Mutating an antibody Fv against a RelE/StbE toxin

The target is a bacterial addiction module toxin of the RelE/StbE family: MPAKYLSTDKSVQKQLKKLPLHINEKVIKVLSVIQENPLSGVRLHGDLKNYYKFRVGDYRIIYKFDKTLSIVEILKVEHRQGVYR

The starting Fv, with heavy (HC) and light (LC) chains each numbered sequentially: VH: DVQLQESGPSLVKPSQTLSLTCSVTGDFSILFQPSWIRKFPGNRLEYMGYVTLSGRASYNPSLKSRISITRDTSKNQYYLDLNSVTTEDTATYYCANNRLEYWGQGTLVTVSA VL: DIVLTQSPATLSVTPGNSVSLSCRASQSVGKRLHWYQQKSHESPRLLIKYASTLHSGIPSRFRGRGRGTRFRLSINSVETEDFGMYFCQQNKGTYYTFGGGTKLEIK

In silico complex, binder last:
Amino acid sequence: MPAKYLSTDKSVQKQLKKLPLHINEKVIKVLSVIQENPLSGVRLHGDLKNYYKFRVGDYRIIYKFDKTLSIVEILKVEHRQGVYR
Amino acid sequence: DVQLQESGPSLVKPSQTLSLTCSVTGDFSILFQPSWIRKFPGNRLEYMGYVTLSGRASYNPSLKSRISITRDTSKNQYYLDLNSVTTEDTATYYCANNRLEYWGQGTLVTVSA
Amino acid sequence: DIVLTQSPATLSVTPGNSVSLSCRASQSVGKRLHWYQQKSHESPRLLIKYASTLHSGIPSRFRGRGRGTRFRLSINSVETEDFGMYFCQQNKGTYYTFGGGTKLEIK
């Protein structure tokens, strides 16, 4: 069940550019894994249907999968520890 | 912003392989997922195919036996190979992202003996 | 294959007047129908996505409507910069197809 498209907005792209190089490389590889299998992430709880998280070291990727449009939408790449910034 | 540039020969002989490169630069180039589109004389557009971030390709069935779309992530370059061309492959070739929001300026390829 | 048929093939209009272009799909594409403009010696430019959503930076005089198999692109008060080719494109299928285009030209 691969997704046809993987999409980001400018804010996510800026987040990716700010990551340490080794984390950035791991995140890019995980994005390709998510595109090939969008349901491999952990589903977010509650009313957030079709929203998922995927761990990458001390970071996580928050994404949405629209099965009808075959799009993985990357919403956020955030540090897992502490208070959300 | 993303900048796209098609490059390759402007003249190819029948039965040869047409080979084009799309070079992608700019802030978002690392996540670029290319498509190739061509415009024939007479203004008909044809979607040729795309390649994903993992390198998985999907092709227009009418071209499937002749087309290859590949990538070199270390160079942010993406390649179109079209084998066994005929004069009917004469067209302006564009690279774009897979959602067709950003397009290169196009390159005219003429197939002629 | 989903065939998109655009009509008319050519529209002649005086600047300031409004026009409407038609795109018909051979089978339902839902809202997955997009509109592009291409001027001479330029690359295609996305105008309308998903039938009715104006793409960022596109003037509000462009408007899309429709769903299923019948779609229209309207241009209110055509400006001289609007002349050129207009294409519809669908992304419901495994591979995209384009309509044959409508040429918008000065009357």
């Amino acid at each position: 069940m691969p997704a046809k498209y993987l999409s980001t907005d400018k804010s996510v792209q800026k987040q990716l550019k700010k990551l340490p190089l080794h984390i950035n490389e791991k995140v890019i590889k995980v994005l390709s894994v998510i595109q090939e299998n969008p349901l491999s992430g952990v589903r977010l709880h509650g009313d957030l249907k079709n929203y998922y998280k995927f761990r990458v070291g001390d970071y996580r990727i928050i994404y949405k999968f629209d099965k009808t449009l075959s799009i993985v939408e990357i919403l956020k790449v955030e540090h897992r520890q502490g208070v959300y910034r | 912003d993303v900048q796209l540039q098609e490059s390759g020969p402007s003249l190819v002989k029948p039965s040869q392989t047409l080979s084009l490169t799309c070079s992608v630069t700019g802030d978002f180039s690392i996540l670029f997922q290319p498509s190739w589109i061509r415009k024939f004389p007479g203004n008909r557009l044809e979607y040729m195919g795309y390649v994903t971030l993992s390198g998985r390709a999907s092709y227009n069935p009418s071209l499937k036996s002749r087309i290859s779309i590949t990538r070199d992530t270390s160079k942010n370059q993406y390649y179109l190979d079209l084998n066994s061309v005929t004069t009917e492959d004469t067209a302006t070739y564009y690279c774009a992202n897979n959602r067709l929001e950003y397009w290169g300026q196009g390159t005219l390829v003429t197939v002629s003996a | 294959d989903i065939v998109l048929t655009q009509s008319p093939a050519t529209l002649s209009v005086t600047p300031g007047n409004s026009v409407s272009l038609s795109c018909r799909a051979s089978q339902s594409v839902g809202k997955r129908l997009h509109w592009y403009q291409q001027k001479s010696h330029e690359s295609p430019r996305l105008l309308i996505k998903y039938a009715s959503t104006l793409h960022s930076g596109i003037p509000s005089r462009f408007r899309g409507r429709g769903r299923g198999t019948r779609f229209r692109l309207s241009i209110n008060s055509v400006e001289t910069e609007d002349f050129g080719m207009y294409f519809c494109q669908q992304n419901k299928g495994t591979y995209y197809t384009f309509g044959g285009g409508t040429k918008l030209e000065i009357k």

Nobody measured binding here; every structure and outcome is a computed prediction.

HC F28 rests against target Q13, and HC S54 hydrogen-bonds to target E36. HC R99 and LC Y96 both contact target Y5, with HC R99 also bonding to target S7. Would HC F28->L, S54->T and R99->P with LC Y96->H be a step backward? Yes, predicted binding worsens greatly, and no reliable pose emerges. Losing both contacts with target Y5 may matter, but the mutations cannot be separated.

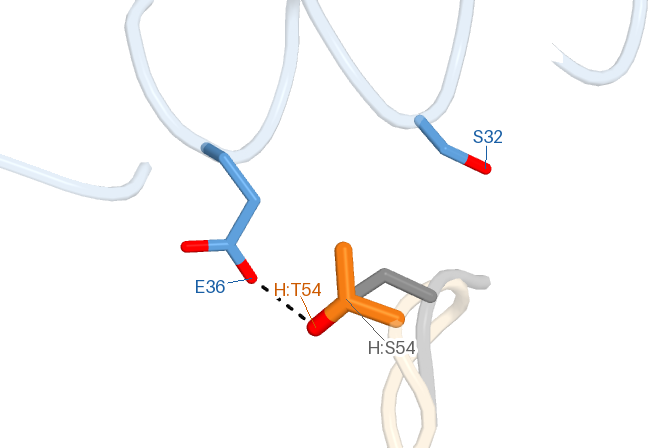
HC S54->T near target S32 and E36, with the old side chain gray, the new one orange and target residues blue. Throughout, dashed lines are the polar contacts of just the one model drawn; the discussion ignores those that don't recur across predictions.

HC I30 touches target I28, HC S54 and R56 hold target E36, and LC R32 meets target T68 and L69. True or false: HC I30->F, S54->R and R56->M with LC R32->N strengthens binding. False; predicted binding is far weaker, with no trustworthy pose. One suspect is methionine, which cannot replace arginine's salt bridge to target E36.

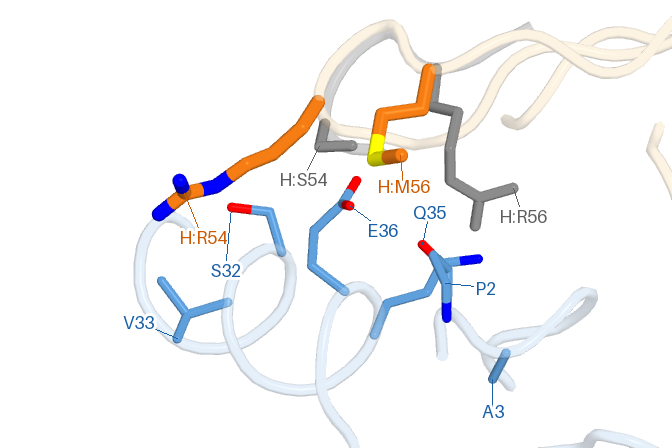
HC S54->R and R56->M with target P2, A3, S32, V33, Q35 and E36.

HC L31 lies against target T8 and I28, HC Y50 against target K4, and HC T52 and S54 bond to target E36. Is the HC L31->Y, Y50->E, T52->N, S54->K mutant worth synthesizing for tighter binding? No, it is predicted to bind much worse. Its placement is uncertain, though tyrosine could be too bulky for the leucine's site.

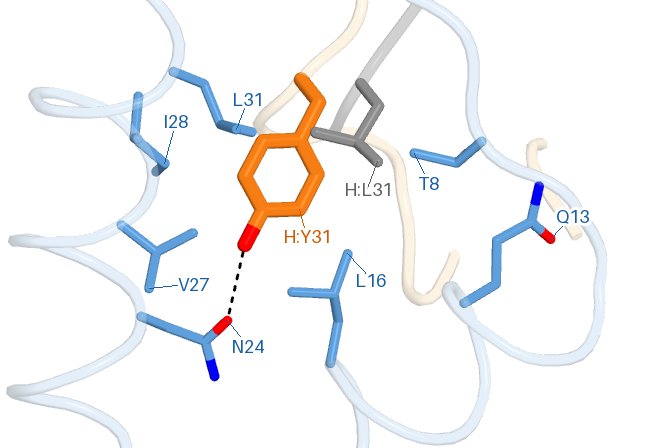
HC L31->Y among target T8, Q13, L16, N24, V27, I28 and L31.

LC R32, in CDR-L1, bonds to the backbone of target T68 and touches target T68 and L69. Is LC R32->Q beneficial, detrimental or neutral? Beneficial in the prediction, making this the current lead. Glutamine keeps only the target L69 contact, and HC Q33 loses its bond to the target L6 backbone, so the contacts do not explain the gain.

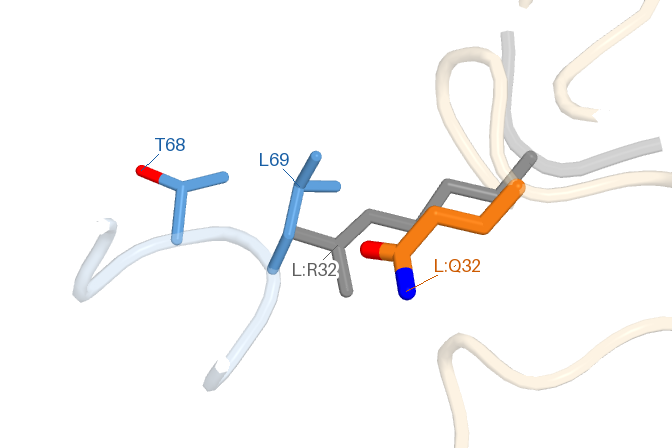
LC R32->Q beside target T68 and L69.

HC F28 touches target Q13, while HC L53 nestles among target L6, L31 and S32. Does HC F28->L with L53->F improve complementarity? No, predicted binding worsens. The leucine still touches target Q13, and the phenylalanine trades target L6 for I28 and gains a backbone bond to target Q35. However, HC L31 loses target I28 and HC T52 loses its bond to target E36, suggesting that the ring displaces its neighbors.

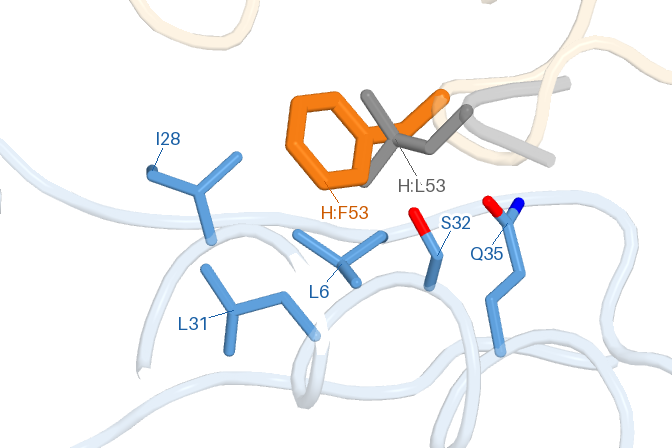
HC L53->F with target L6, I28, L31, S32 and Q35.

HC I30 and L53 cover the target helix around I28 to S32, HC S54 bonds to target E36, and LC N91 bonds to target K4 and Y5. Would HC I30->F, L53->F and S54->N with LC N91->G set the binder back? Yes, a long way, according to the prediction. No dependable pose is found; two new rings may overcrowd the helix.

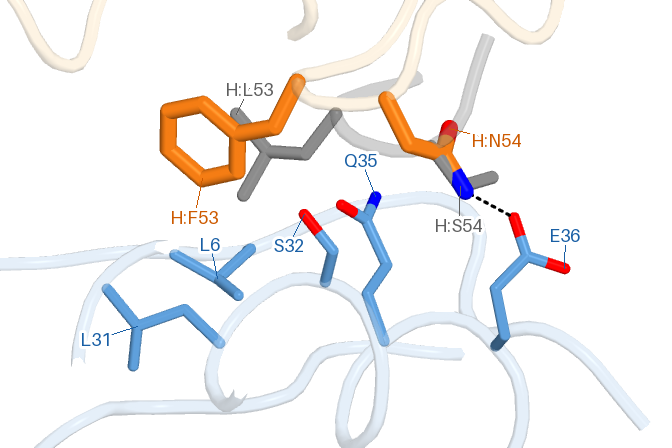
HC L53->F and S54->N near target L6, L31, S32, Q35 and E36.

With those same contacts in place, and LC Q32 against target L69, true or false: HC I30->L and L53->V with LC Q32->M and N91->L tightens binding. False; predicted binding falls sharply. HC L30 and LC M32 keep their partners, but HC V53 reaches only target S32, LC L91 loses both hydrogen bonds, and HC T52 releases target E36. Valine is probably too short to fill the hydrophobic patch.

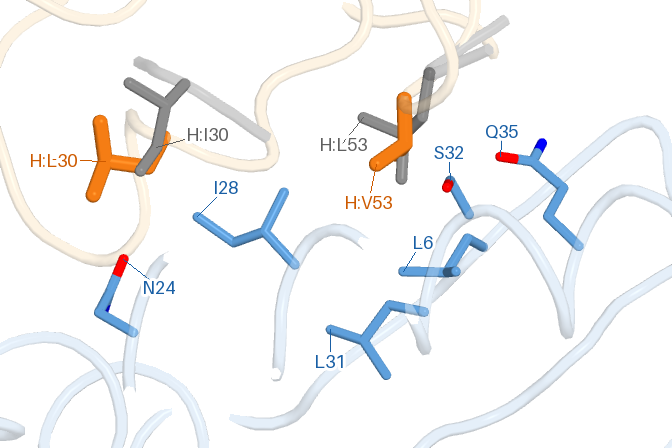
HC L53->V and I30->L with target L6, N24, I28, L31, S32 and Q35.

HC L53 fills that patch, HC R56 grips target P2, A3 and E36, and HC N98 and LC Y96 contact target Y5. Is HC L53->S, R56->L and N98->Y with LC Y96->E worth making? No, expected binding is far poorer, and the pose is unresolved. Removing hydrophobic bulk and a salt bridge together is a plausible cause.

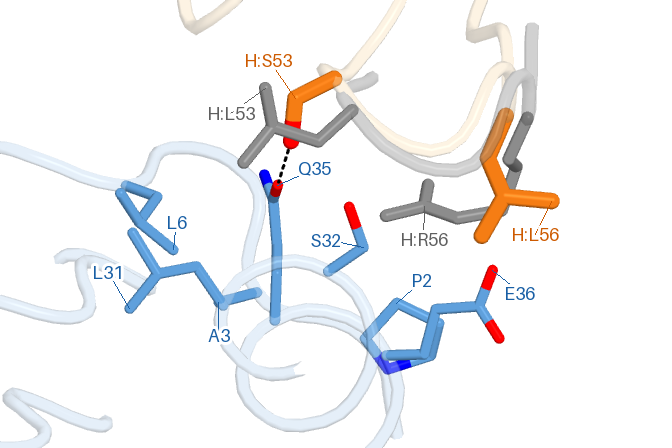
HC L53->S and R56->L with target P2, A3, L6, L31, S32, Q35 and E36.

HC F28 and I30 touch target Q13 and I28, respectively, HC T52 meets target Q35 and E36, and LC Y96 bonds to target Y5. Which label fits HC F28->W, I30->M and T52->K with LC Y96->R: beneficial, detrimental or neutral? Detrimental, as modelled. Tryptophan keeps target Q13, but the methionine and arginine only graze the target. HC K52 forms a salt bridge to target E36 while HC S54 and R56 lose contacts there, so it may disturb an existing arrangement.

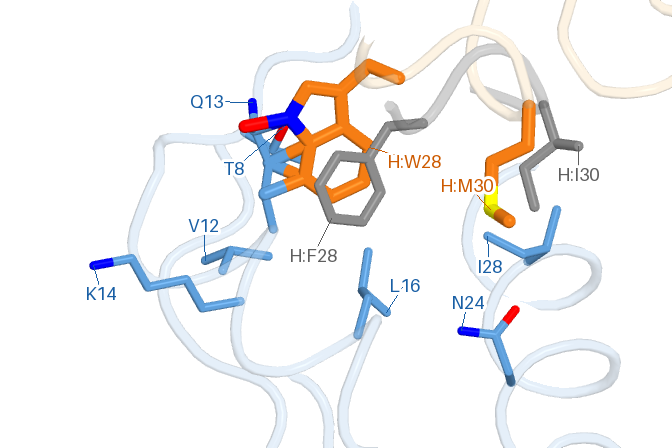
HC F28->W and I30->M with target T8, V12, Q13, K14, L16, N24 and I28.

HC F28, in CDR-H1, leans on target Q13. Does HC F28->R improve the fit? No, predicted binding is about the same, and the current lead stays. Arginine touches target Q13 too, suggesting that this contact needs no aromatic ring.

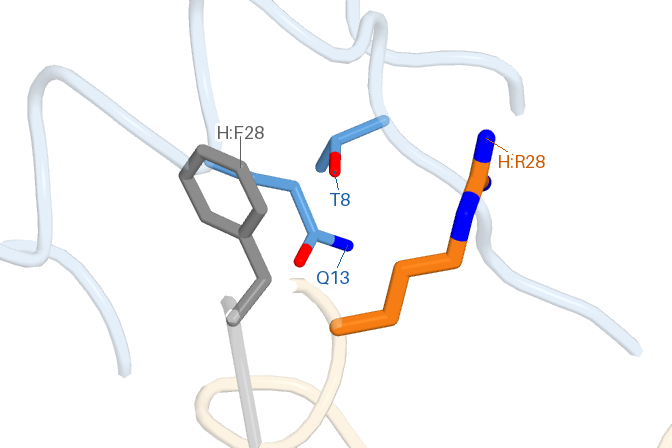
HC F28->R near target T8 and Q13, with the old binder laid onto the new pose.

HC N98 sits against target Y5, and LC G93 makes a backbone bond to target K4. Would HC N98->G with LC G93->L be a step backward? Yes, computed binding worsens. Both replacements merely brush their partners, and HC R56 loses its bond to target A3. The hold on the target's N-terminal segment probably loosens.

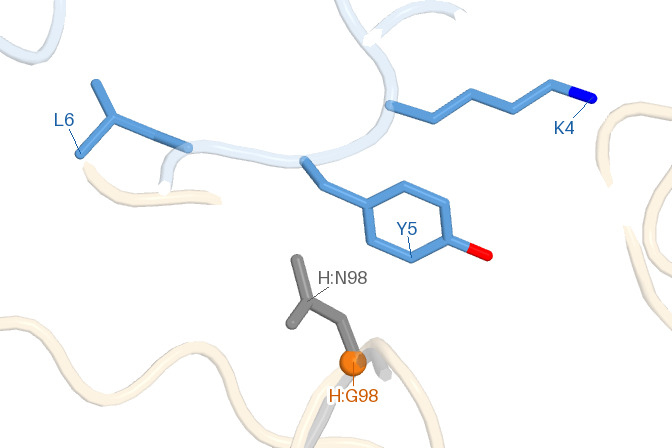
HC N98->G beside target K4, Y5 and L6.

LC K92 skims target K4, and LC Y96 bonds to target Y5. True or false: LC K92->N with Y96->R strengthens binding. False; predicted binding gets weaker. Asparagine stays peripheral, and arginine touches target Y5 without the hydrogen bond. A positive charge at LC 96 may sit poorly near target K4.

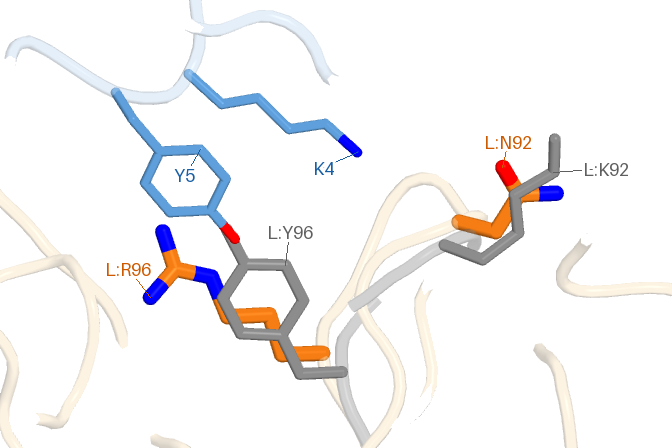
LC Y96->R and K92->N beside target K4 and Y5.

HC S54, in CDR-H2, touches and hydrogen-bonds to target E36. Is HC S54->G worth synthesizing for tighter binding? Probably not; predicted binding looks unchanged. Glycine gives up target E36 and only grazes target S32. The serine's bond seems dispensable, perhaps because HC T52 and R56 still hold the glutamate.

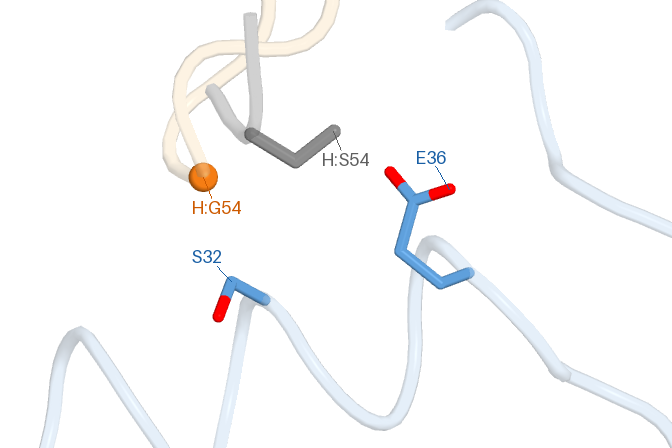
HC S54->G near target S32 and E36.

LC Y96, in CDR-L3, hydrogen-bonds to target Y5. Would you call LC Y96->F beneficial, detrimental or neutral? Neutral in the prediction, so the current lead stands. Phenylalanine lies against target K4 and Y5, which may offset the missing hydroxyl.

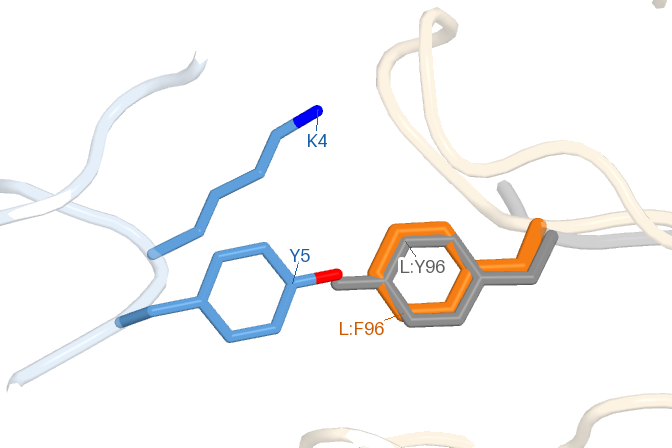
LC Y96->F beside target K4 and Y5.

Neither HC S29 nor LC K31 contacts the target consistently. Does HC S29->T with LC K31->N improve complementarity? Yes, predicted binding improves, and this mutant becomes the current lead. Threonine still makes no steady contact, and asparagine just brushes target L69. Elsewhere, HC Q33 bonds to the target L6 backbone, HC L53 makes a backbone bond to target Q35, and LC Y96 touches target K4. The benefit may therefore be indirect, through loop positioning.

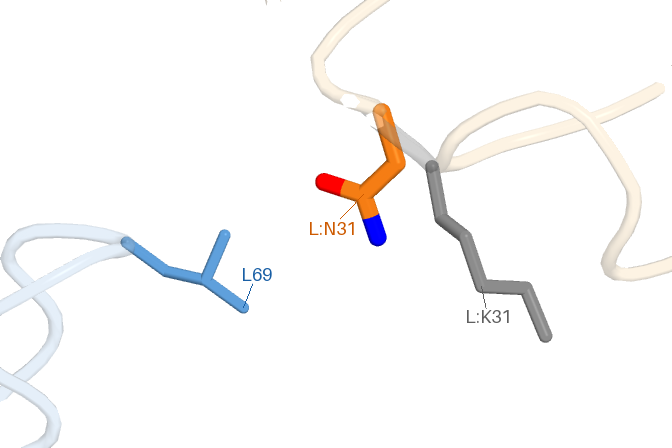
LC K31->N near target L69.

HC F28 now covers target Q13, L16 and K17, HC L31 touches target T8, I28 and L31, and HC S54 and R56 hold target E36. Would HC F28->Y, L31->V, S54->T and R56->N be a step backward? Yes, a large one in the prediction, with no credible pose. Shortening HC L31 and losing the HC R56 salt bridge are both possible causes.

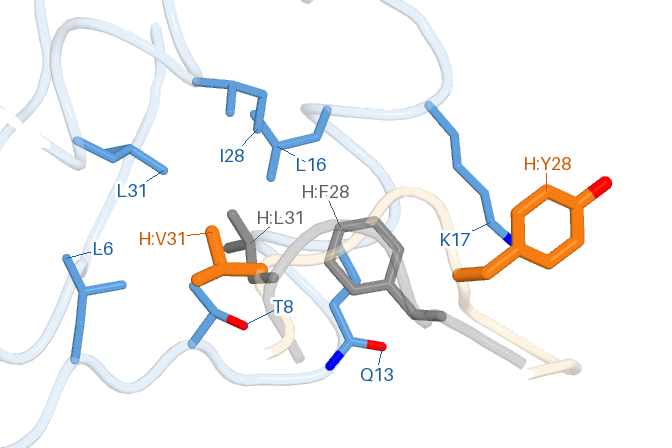
HC L31->V and F28->Y with target L6, T8, Q13, L16, K17, I28 and L31.

In CDR-H3, HC N98 touches target Y5 and HC R99 touches target Y5 and I71, while LC N91 and Y96 both contact target K4 and Y5. True or false: HC N98->Q and R99->F with LC N91->S and Y96->D strengthens binding. True, predicted binding improves, and all four enter the current lead. HC Q98 keeps target Y5 and bonds to the target L6 backbone, HC F99 lies against target Y5 and S7, and LC D96 forms a salt bridge with target K4. These gains appear to outweigh lost hydrogen bonds from LC 91, 93 and 96 and HC 33 and 53, though no mutation can be credited alone.

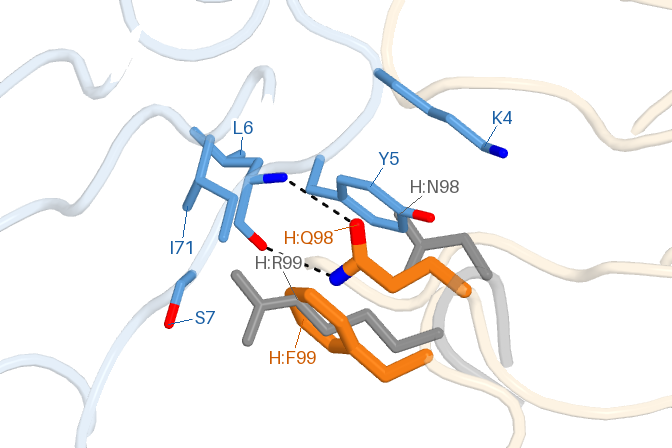
HC R99->F and N98->Q with target K4, Y5, L6, S7 and I71.

That mutant is the best overall, with a confidently modelled interface and predicted binding far better than at the start. It carries HC S29->T, N98->Q and R99->F, plus LC K31->N, R32->Q, N91->S and Y96->D.

Its sequence is: VH: DVQLQESGPSLVKPSQTLSLTCSVTGDFTILFQPSWIRKFPGNRLEYMGYVTLSGRASYNPSLKSRISITRDTSKNQYYLDLNSVTTEDTATYYCANQFLEYWGQGTLVTVSA VL: DIVLTQSPATLSVTPGNSVSLSCRASQSVGNQLHWYQQKSHESPRLLIKYASTLHSGIPSRFRGRGRGTRFRLSINSVETEDFGMYFCQQSKGTYDTFGGGTKLEIK

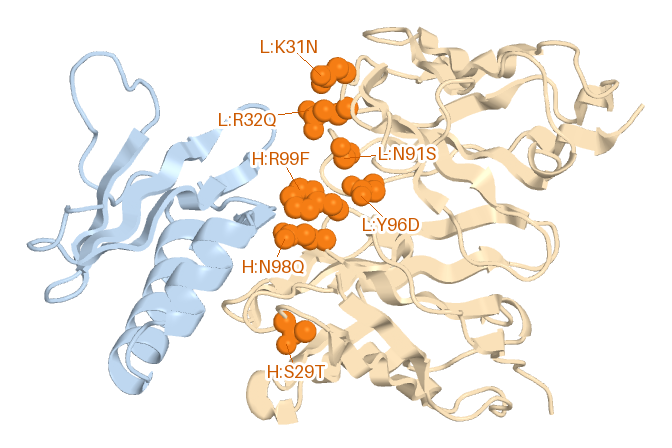
The final complex, with the target pale blue, the binder pale orange and side chains that differ from the start as orange spheres.

The predictions favor medium-sized aliphatic side chains at HC I30, L31 and L53 against target L6, I28, L31 and S32, with HC T52 and R56 holding target E36. Along target K4 to S7, they favor glutamine at HC 98, phenylalanine at HC 99 and aspartate at LC 96, taken together with serine at LC 91. Beside target L69, glutamine is preferred to arginine at LC 32. There is some freedom at HC 28, which tolerates arginine, and at HC 54, which tolerates glycine. The changes to avoid, all inferred from combined mutations, are resizing the aliphatic residues, replacing HC T52 or R56, stripping the side chain from HC 98, and placing a positive charge at LC 96 near target K4.